# Tuning a minibinder against a DUF192 domain protein

The target is a DUF192 domain-containing protein from Gammaproteobacteria.

Target sequence: MGRLGRGWLLMLALFAVTPLQAQAIQAMLGGHSFQLELVADPDSRRQGLMGRTDLAAGEGMLFDFPEGTRPVIWMRNMQISLDLLFVDENARLVQIFAKVPPCAAPPCALYQADQALRFVIEVPPGTAEKLGLEVGDRLDLADHQLSPPPPY

Starting binder sequence: MIDSFEELKDYIVDVIYNPDDNTIYARLYVDKDDDEIYSELVKRIATYIQYKADENNIDILYIYIEFYVNDGGKETVRYYELVGSAPKQ

This is the structural model for those sequences.
């Protein structure tokens, strides 16, 4: 176990230091695979997709809200358009706002939940139309809806 | 910092601005449990906050709105969370 053997083990230890990230949900929307970034705490929800200049096909964001919350989405400081999918605690799609544009200056439009709900999904504009998503659809969120909602 | 909304005065319990994370916490009182009232008040208070923030060069990241509701003695709380934009890090 010379210096070479220890050097090689240190290289393996460096690979093992990579933090475990449980920040994404593999979803199926309209039969297509999506990698959704999970945002479940106030700091992550504040950041959202701001400053992004693109969002690739098959990518999105999943906002997870505390129990009893009525989300309101605005596109302030956004640089891309989005589809907004409002989803209840049973992973059922309850509202769709399609091709919502960026907001450059106040007053920004407000996309309000009409009920308390658990999730908002942000995906590329036109996704709901291309995939035939409709209000009433149950989404495959890899059973994430069975986990407890985030704390306040 | 935000201490008055002239058009909303009768509803406001308090409004607190946290400069550490550019968050507004607004608490309102209503005497009817009515979703149309909540939706309209959310629009009005968020609009006012947006104009006041722009006037003061503040990039509001987050607005919590809490309605205390007392409809004929029946007390309820409604929570709204406005999310979207953030300043540069």
């Amino acid at each position: 176990m010379g210096r070479l053997g220890r050097g090689w083990l240190l290289m393996l230890a460096l690979f093992a230091v990579t933090p475990l990230q449980a920040q994404a949900i593999q979803a199926m929307l309209g039969g297509h695979s999506f990698q959704l970034e999970l945002v479940a705490d106030p700091d992550s929800r504040r950041q959202g997709l701001m400053g992004r200049t693109d969002l690739a096909a098959g990518e999105g964001m999943l906002f997870d809200f505390p129990e009893g919350t009525r989300p309101v989405i605005w596109m302030r400081n956004m640089q891309i358009s989005l589809d907004l999918l409002f989803v209840d605690e049973n992973a059922r799609l309850v509202q769709i706002f399609a091709k919502v544009p960026p907001c450059a200056a106040p007053p920004c439009a407000l996309y309000q939940a009409d009920q308390a709900l658990r999730f908002v999904i942000e995906v590329p504009p036109g996704t709901a139309e291309k995939l035939g998503l409709e209000v009433g659809d149950r989404l495959d969120l890899a059973d994430h809806q069975l986990s407890p909602p985030p704390p306040y | 910092m935000i201490d008055s909304f002239e058009e909303l005065k009768d509803y406001i319990v308090d409004v607190i601005y946290n400069p550490d994370d550019n968050t507004i916490y607004a608490r309102l009182y209503v005497d009817k449990d009515d979703d149309e009232i909540y939706s309209e008040l959310v629009k009005r208070i968020a609009t006012y906050i947006q104009y006041k923030a722009d006037e003061n060069n503040i990039d509001i990241l987050y607005i919590y709105i809490e309605f205390y509701v007392n409809d004929g003695g029946k007390e309820t709380v409604r929570y709204y969370e406005l999310v979207g934009s953030a300043p540069k890090q």

All structures and binding changes here are computed predictions, not lab measurements.

## Design 1: V83A

Binder V83, on strand 4, rests against target F63 and F65 and pairs its backbone with target V72 and W74. If I had to sum up the prediction for V83A in a word, it'd be better.

Alanine keeps those contacts and adds target R45. A smaller side chain probably lets the paired strands settle together more comfortably. This becomes the parent sequence, the base for further replacements.

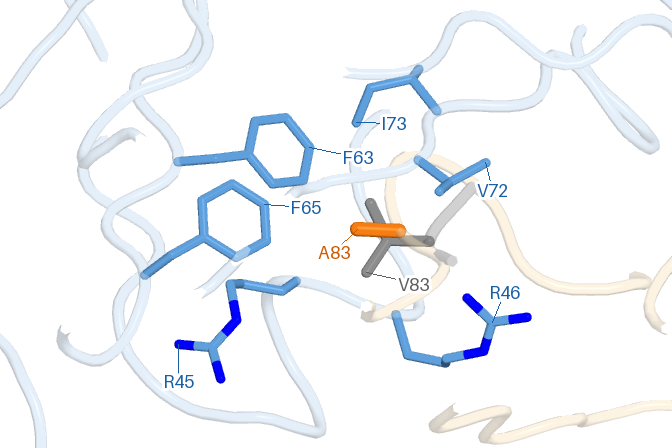
V83A near target R45, F63, F65 and V72, with the old side chain gray, the new one orange and target residues blue. The close-ups each come from a single predicted structure, whose polar contacts are dashed; the text follows the consensus of the predictions, so the two can differ.

## Design 2: Y51F/D59G/L61I/Y62D

Binder Y51, on helix 2, touches target P106, while loop residues D59 and L61 respectively graze target R76 and make a backbone hydrogen bond to target R46. Binder Y62, on strand 3, covers target P42, D43 and R46, hydrogen-bonding to D43. Here's the takeaway: predicted binding deteriorates, so the parent sequence stays.

F51 adds target P107, G59 still grazes R76, and I61 loses steady contact. D62 forms a salt bridge with target R46 but gives up P42 and D43. That lost coverage may outweigh the charge pair, though any of the four replacements could contribute.

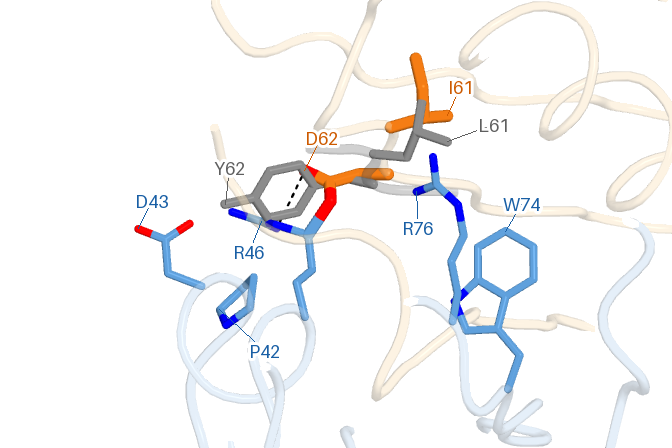
Y62D and L61I near target P42, D43 and R46.

## Design 3: Y79V/S85D

Binder Y79, on strand 4, lies against target T69 and Y152. Binder loop residue S85 touches target W74 and bonds backbone to backbone with target R46. This variant is predicted to bind far more loosely and is dropped.

V79 retains only its backbone pairing with target R70, and D85 shifts toward target L49 and M78, close to the acidic E122. Lost ring packing and charge repulsion are both plausible costs.

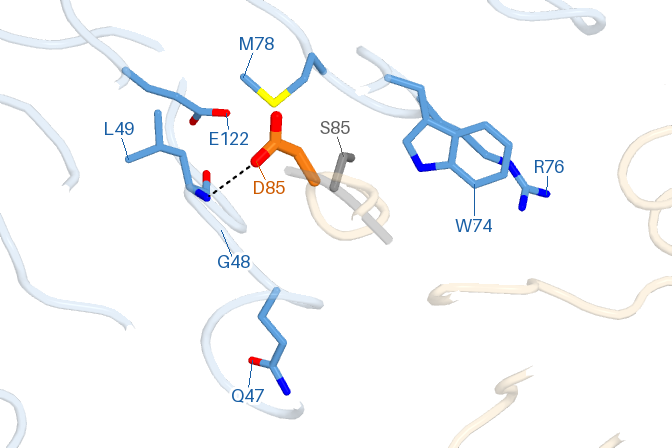
S85D near target L49, W74, M78 and E122.

## Design 4: A86W

Binder A86, in the loop after strand 4, touches target M50. So here's the deal with A86W: it binds far worse in the model and isn't kept.

The tryptophan lies against target W74 and R76 instead, and binder helix 2 loses contacts with target V72 and P106. Accommodating such a large ring probably disturbs the wider fit.

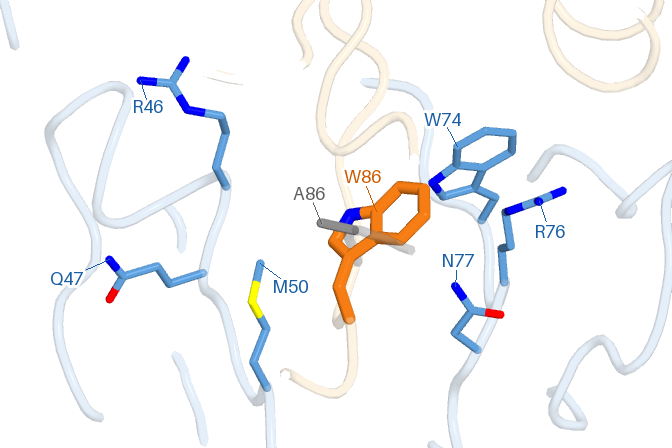
A86W near target M50, W74 and R76.

## Design 5: Y62R

Binder Y62 spans target P42, D43 and R46. In the Y62R variant, the binder's predicted hold on the target is essentially unchanged, and the parent sequence stays.

Arginine still reaches target P42 and R46 but loses D43. Its long hydrocarbon stem may stand in for the ring well enough to offset sitting near R46's positive charge.

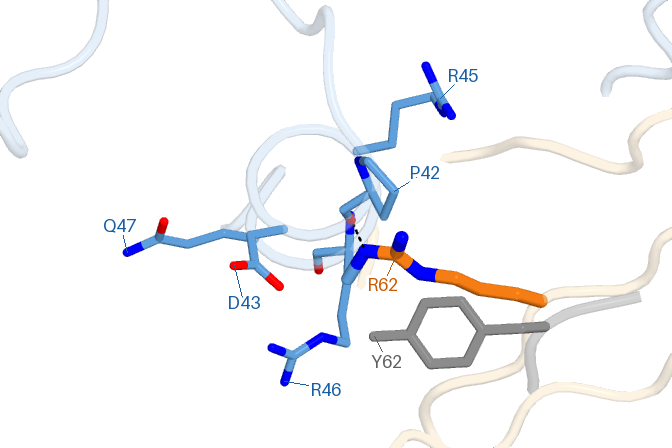
Y62R near target P42, D43 and R46.

## Design 6: Y62F/A86G

Binder Y62 hydrogen-bonds to target D43, and binder A86 rests on target M50. Y62F/A86G leaves us with a stronger predicted binder and a new parent sequence.

F62 covers target P42, D43 and R46 without that hydrogen bond, so the hydroxyl looks dispensable. G86 only brushes the target and may let the loop relax. I can't split the credit between them.

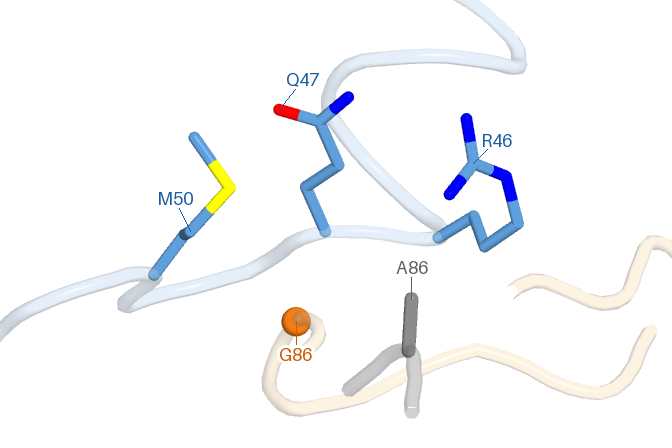
A86G near target R46, Q47 and M50.

## Design 7: Q50W/S85E

Binder Q50, on helix 2, fits against target W74, P107 and C108 and hydrogen-bonds to C108's backbone. Binder S85 now touches target M78. Summed up briefly, the prediction is far worse, so neither replacement stays.

W50 makes broad contact but loses the hydrogen bond, and its helix neighbors lose target L110, P107 and P106. E85 lies against target R76 and M78. The bulky ring may displace the helix, although the new loop charge could also hurt.

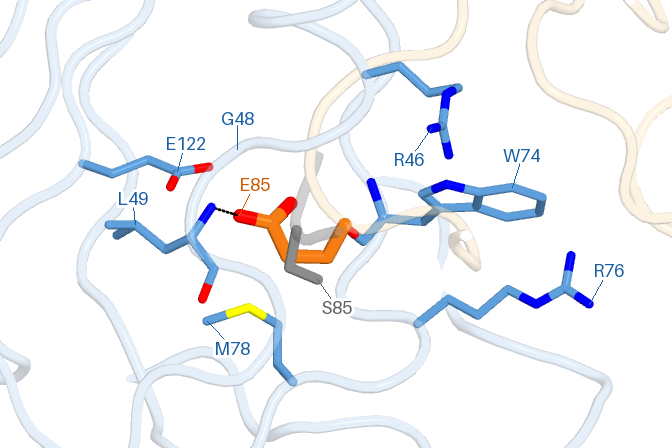
S85E near target R76, M78 and E122.

## Design 8: A46V/L61N

Binder A46, on helix 2, touches target L110, while binder L61 only skims target R46 and R76. The takeaway here is that computed binding improves, and both replacements join the parent sequence.

Binder V46 bridges target W74 and L110, and N61 settles against target R46. Binder I60 and G86 gain backbone hydrogen bonds to target R76 and N77, respectively. Valine plausibly fills a hydrophobic gap, but the loop changes may matter as much.

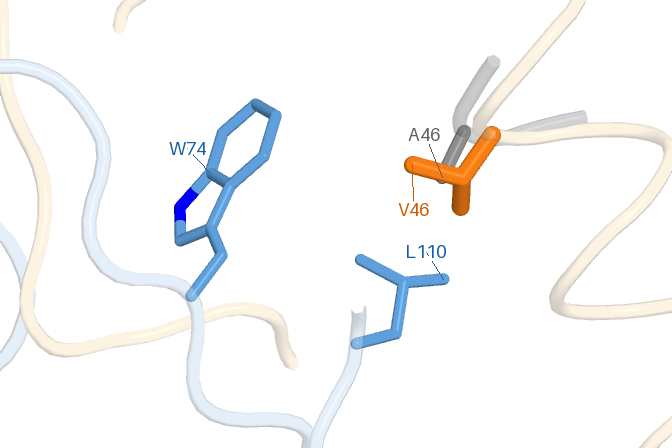
A46V near target W74 and L110.

## Design 9: F62W

Binder F62 lies across target P42, D43 and R46. As for F62W, it is modelled to bind more loosely, so phenylalanine stays.

Tryptophan hydrogen-bonds to the backbone of target P42 and still touches D43 and R46, but binder I63 loses target W74. The larger ring may nudge strand 3 out of place.

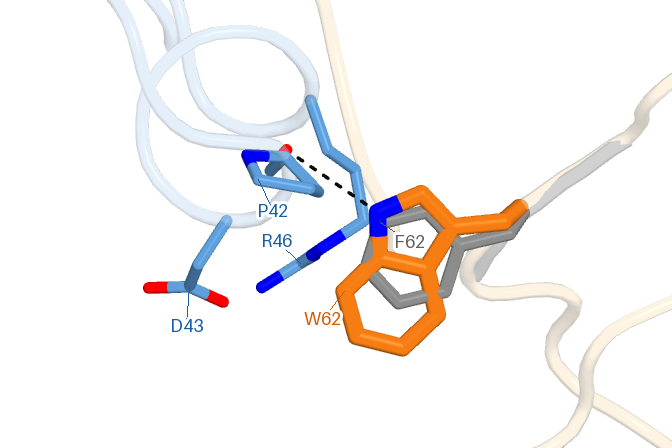
F62W near target P42, D43 and R46.

## Design 10: D35T/L82T

Binder D35, on helix 2, forms a salt bridge with target R70. Binder L82, on strand 4, sits against target V72 and W74. Here's the deal: this variant is expected to bind far worse, and it is discarded.

T35 has no steady contact, and nearby binder S39 and V42 lose target Q112. T82 keeps its partners but brings a hydroxyl to a hydrophobic patch. The missing salt bridge, the added polarity or both could be responsible.

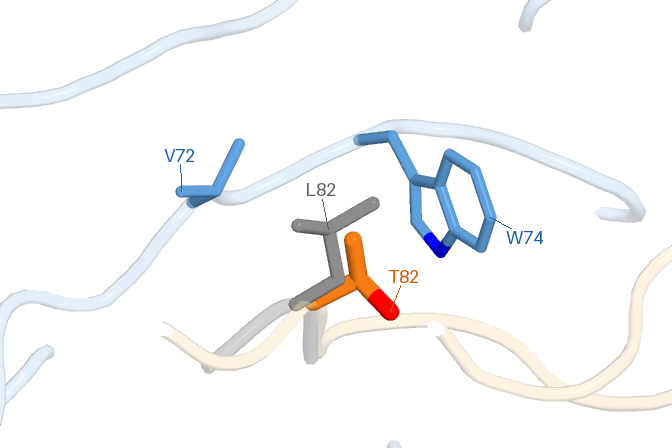
L82T near target V72 and W74.

## Design 11: D21T/T23S/L82V/S85G

Binder D21 (loop) and T23 (strand 2) make no lasting target contact. Binder L82 touches target V72 and W74, and binder S85 bonds to the backbones of target R46 and R76. In this variant, the predicted hold is stronger, and all four replacements enter the parent sequence.

T21 and S23 remain uninvolved, and V82 keeps leucine's partners while staying nonpolar. G85 retains the bond to target R46 and trades R76 for a backbone hydrogen bond to target W74. Glycine may help the loop lie closer, but its effect isn't isolated.

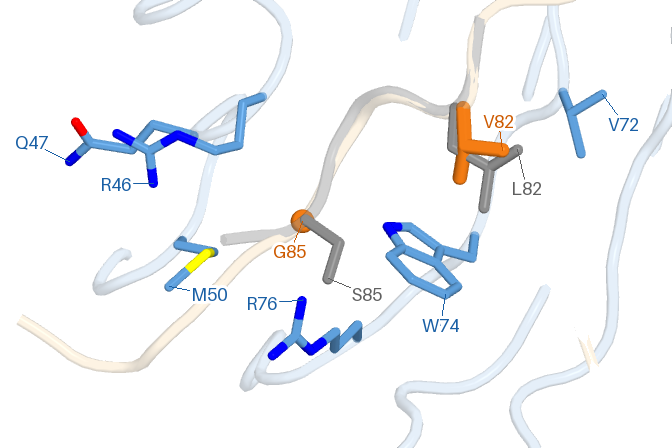
S85G and L82V near target R46, V72, W74 and R76.

## Design 12: S39E

Binder S39, on helix 2, hydrogen-bonds through its backbone to target Q112. S39E leaves an about equally good binder in the prediction and isn't adopted.

Glutamate keeps the bond and adds some packing against target Q112. Because the bond uses the backbone, the side chain probably matters little.

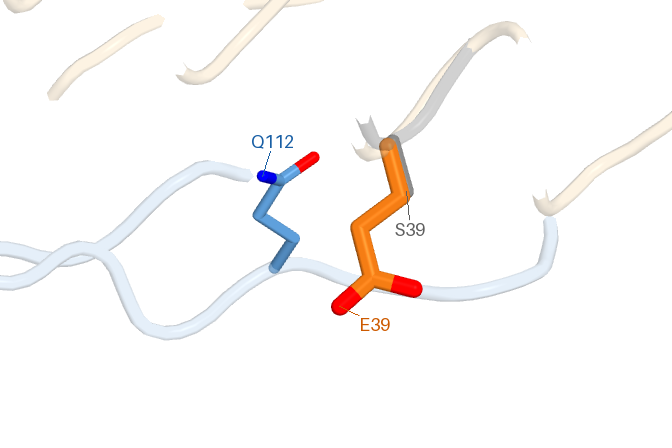
S39E near target Q112.

## Design 13: K43V/Y80F

Binder K43, on helix 2, grazes target L110 and Q112, while binder Y80, on strand 4, rests on target R70 and V72. In a word, the prediction is neutral, and the parent sequence stands.

Both new residues keep the same partners, which suggests that neither the lysine's charge nor the tyrosine's hydroxyl contributes much.

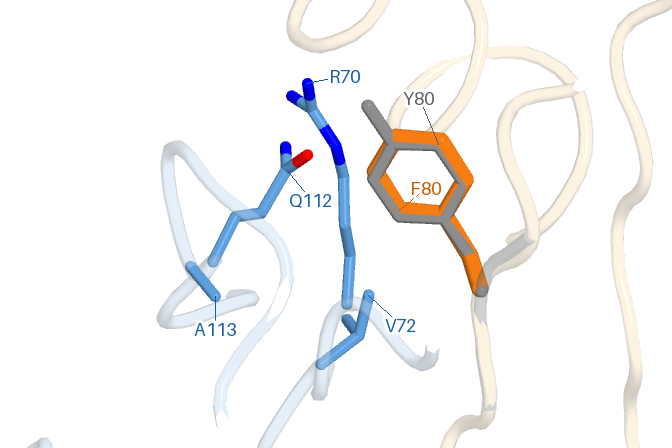
Y80F near target R70, V72 and Q112.

## Design 14: Q50R/F62V

Binder Q50 nestles against target W74 and P106 through C108, bonding to C108's backbone. Binder F62 covers target P42, D43 and R46. The takeaway for this pair: modelled binding deteriorates, and neither is kept.

R50 retains only target W74 and sits near the like-charged R76, while V62 loses target D43. As with tryptophan at 50, losing glutamine's hydrogen bond is a likely cost, but again a second replacement clouds the picture.

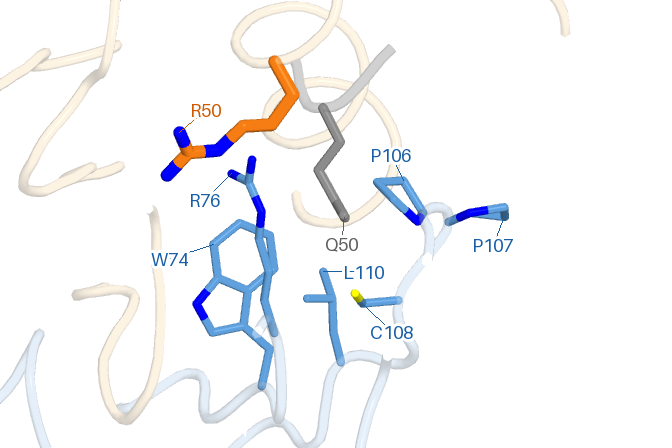
Q50R near target W74, R76, P106, P107 and C108.

## Design 15: S39E/K88N

Binder S39 bonds to target Q112, and K88 in the binder's tail touches target N77. This variant is predicted to bind much like the parent sequence, which stays.

E39 again leans on target Q112, and N88 adds a hydrogen bond to target N77. Such polar contacts may gain little over contact with water.

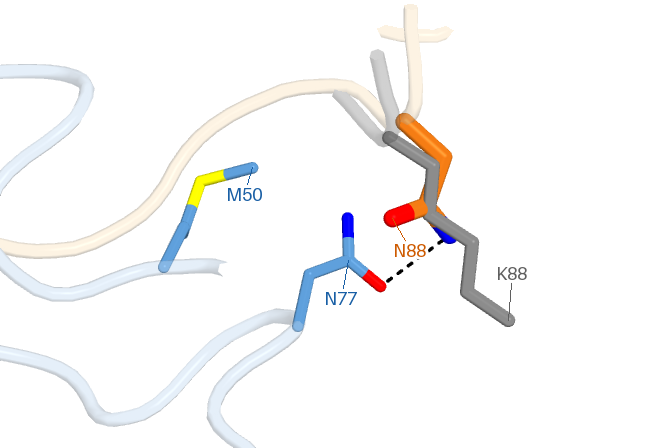
K88N near target M50 and N77.

## Design 16: F62W/P87E

Binder F62 covers target P42, D43 and R46, and binder loop residue P87 skims target R46, M50, R76 and N77. So here's the deal: predicted binding is worse, and the pair is dropped.

W62 holds only target R46, and E87 just brushes target M50 and N77. F62W was unfavorable alone, so it may account for the decline.

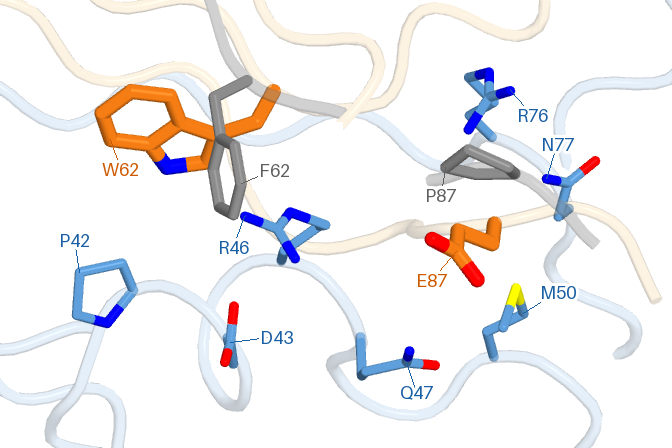
F62W and P87E near target P42, D43, R46, M50 and N77.

## The best design: D21T/T23S/A46V/L61N/Y62F/L82V/V83A/S85G/A86G

Design 11 is the overall best, with a confidently modelled interface and far better predicted binding than the start.

Final binder sequence: MIDSFEELKDYIVDVIYNPDTNSIYARLYVDKDDDEIYSELVKRIVTYIQYKADENNIDINFIYIEFYVNDGGKETVRYYEVAGGGPKQ

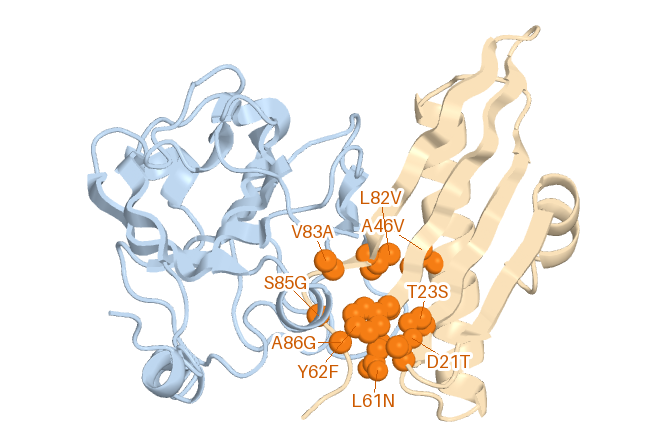
The whole final complex, with the target pale blue, the binder pale orange and side chains that differ from the start as orange spheres.

## What this target wants from a binder

The predictions favor a binder strand, residues 79 to 83, that pairs with the backbone of target R70, V72 and W74. Along it, the best design has aromatics at 79 and 80, E81 bridging to target R45, and a nonpolar residue at 82. Alanine at 83 is the only gain shown by a single replacement.

On binder helix 2, they favor D35 facing target R70, a modest hydrophobe at 46 against target W74 and L110, and Q50 bonding to target C108. Phenylalanine suits binder position 62, across target P42, D43 and R46, although arginine matches tyrosine there. Glycines at binder 85 and 86 accompany gains, probably by letting the loop bond through its backbone.

The predictions argue directly against tryptophan at binder 62 or 86. Less certainly, because these replacements come in combinations, they disfavor acids at 85, aspartate or valine at 62, tryptophan or arginine at 50, valine at 79, and threonine at 35 or 82.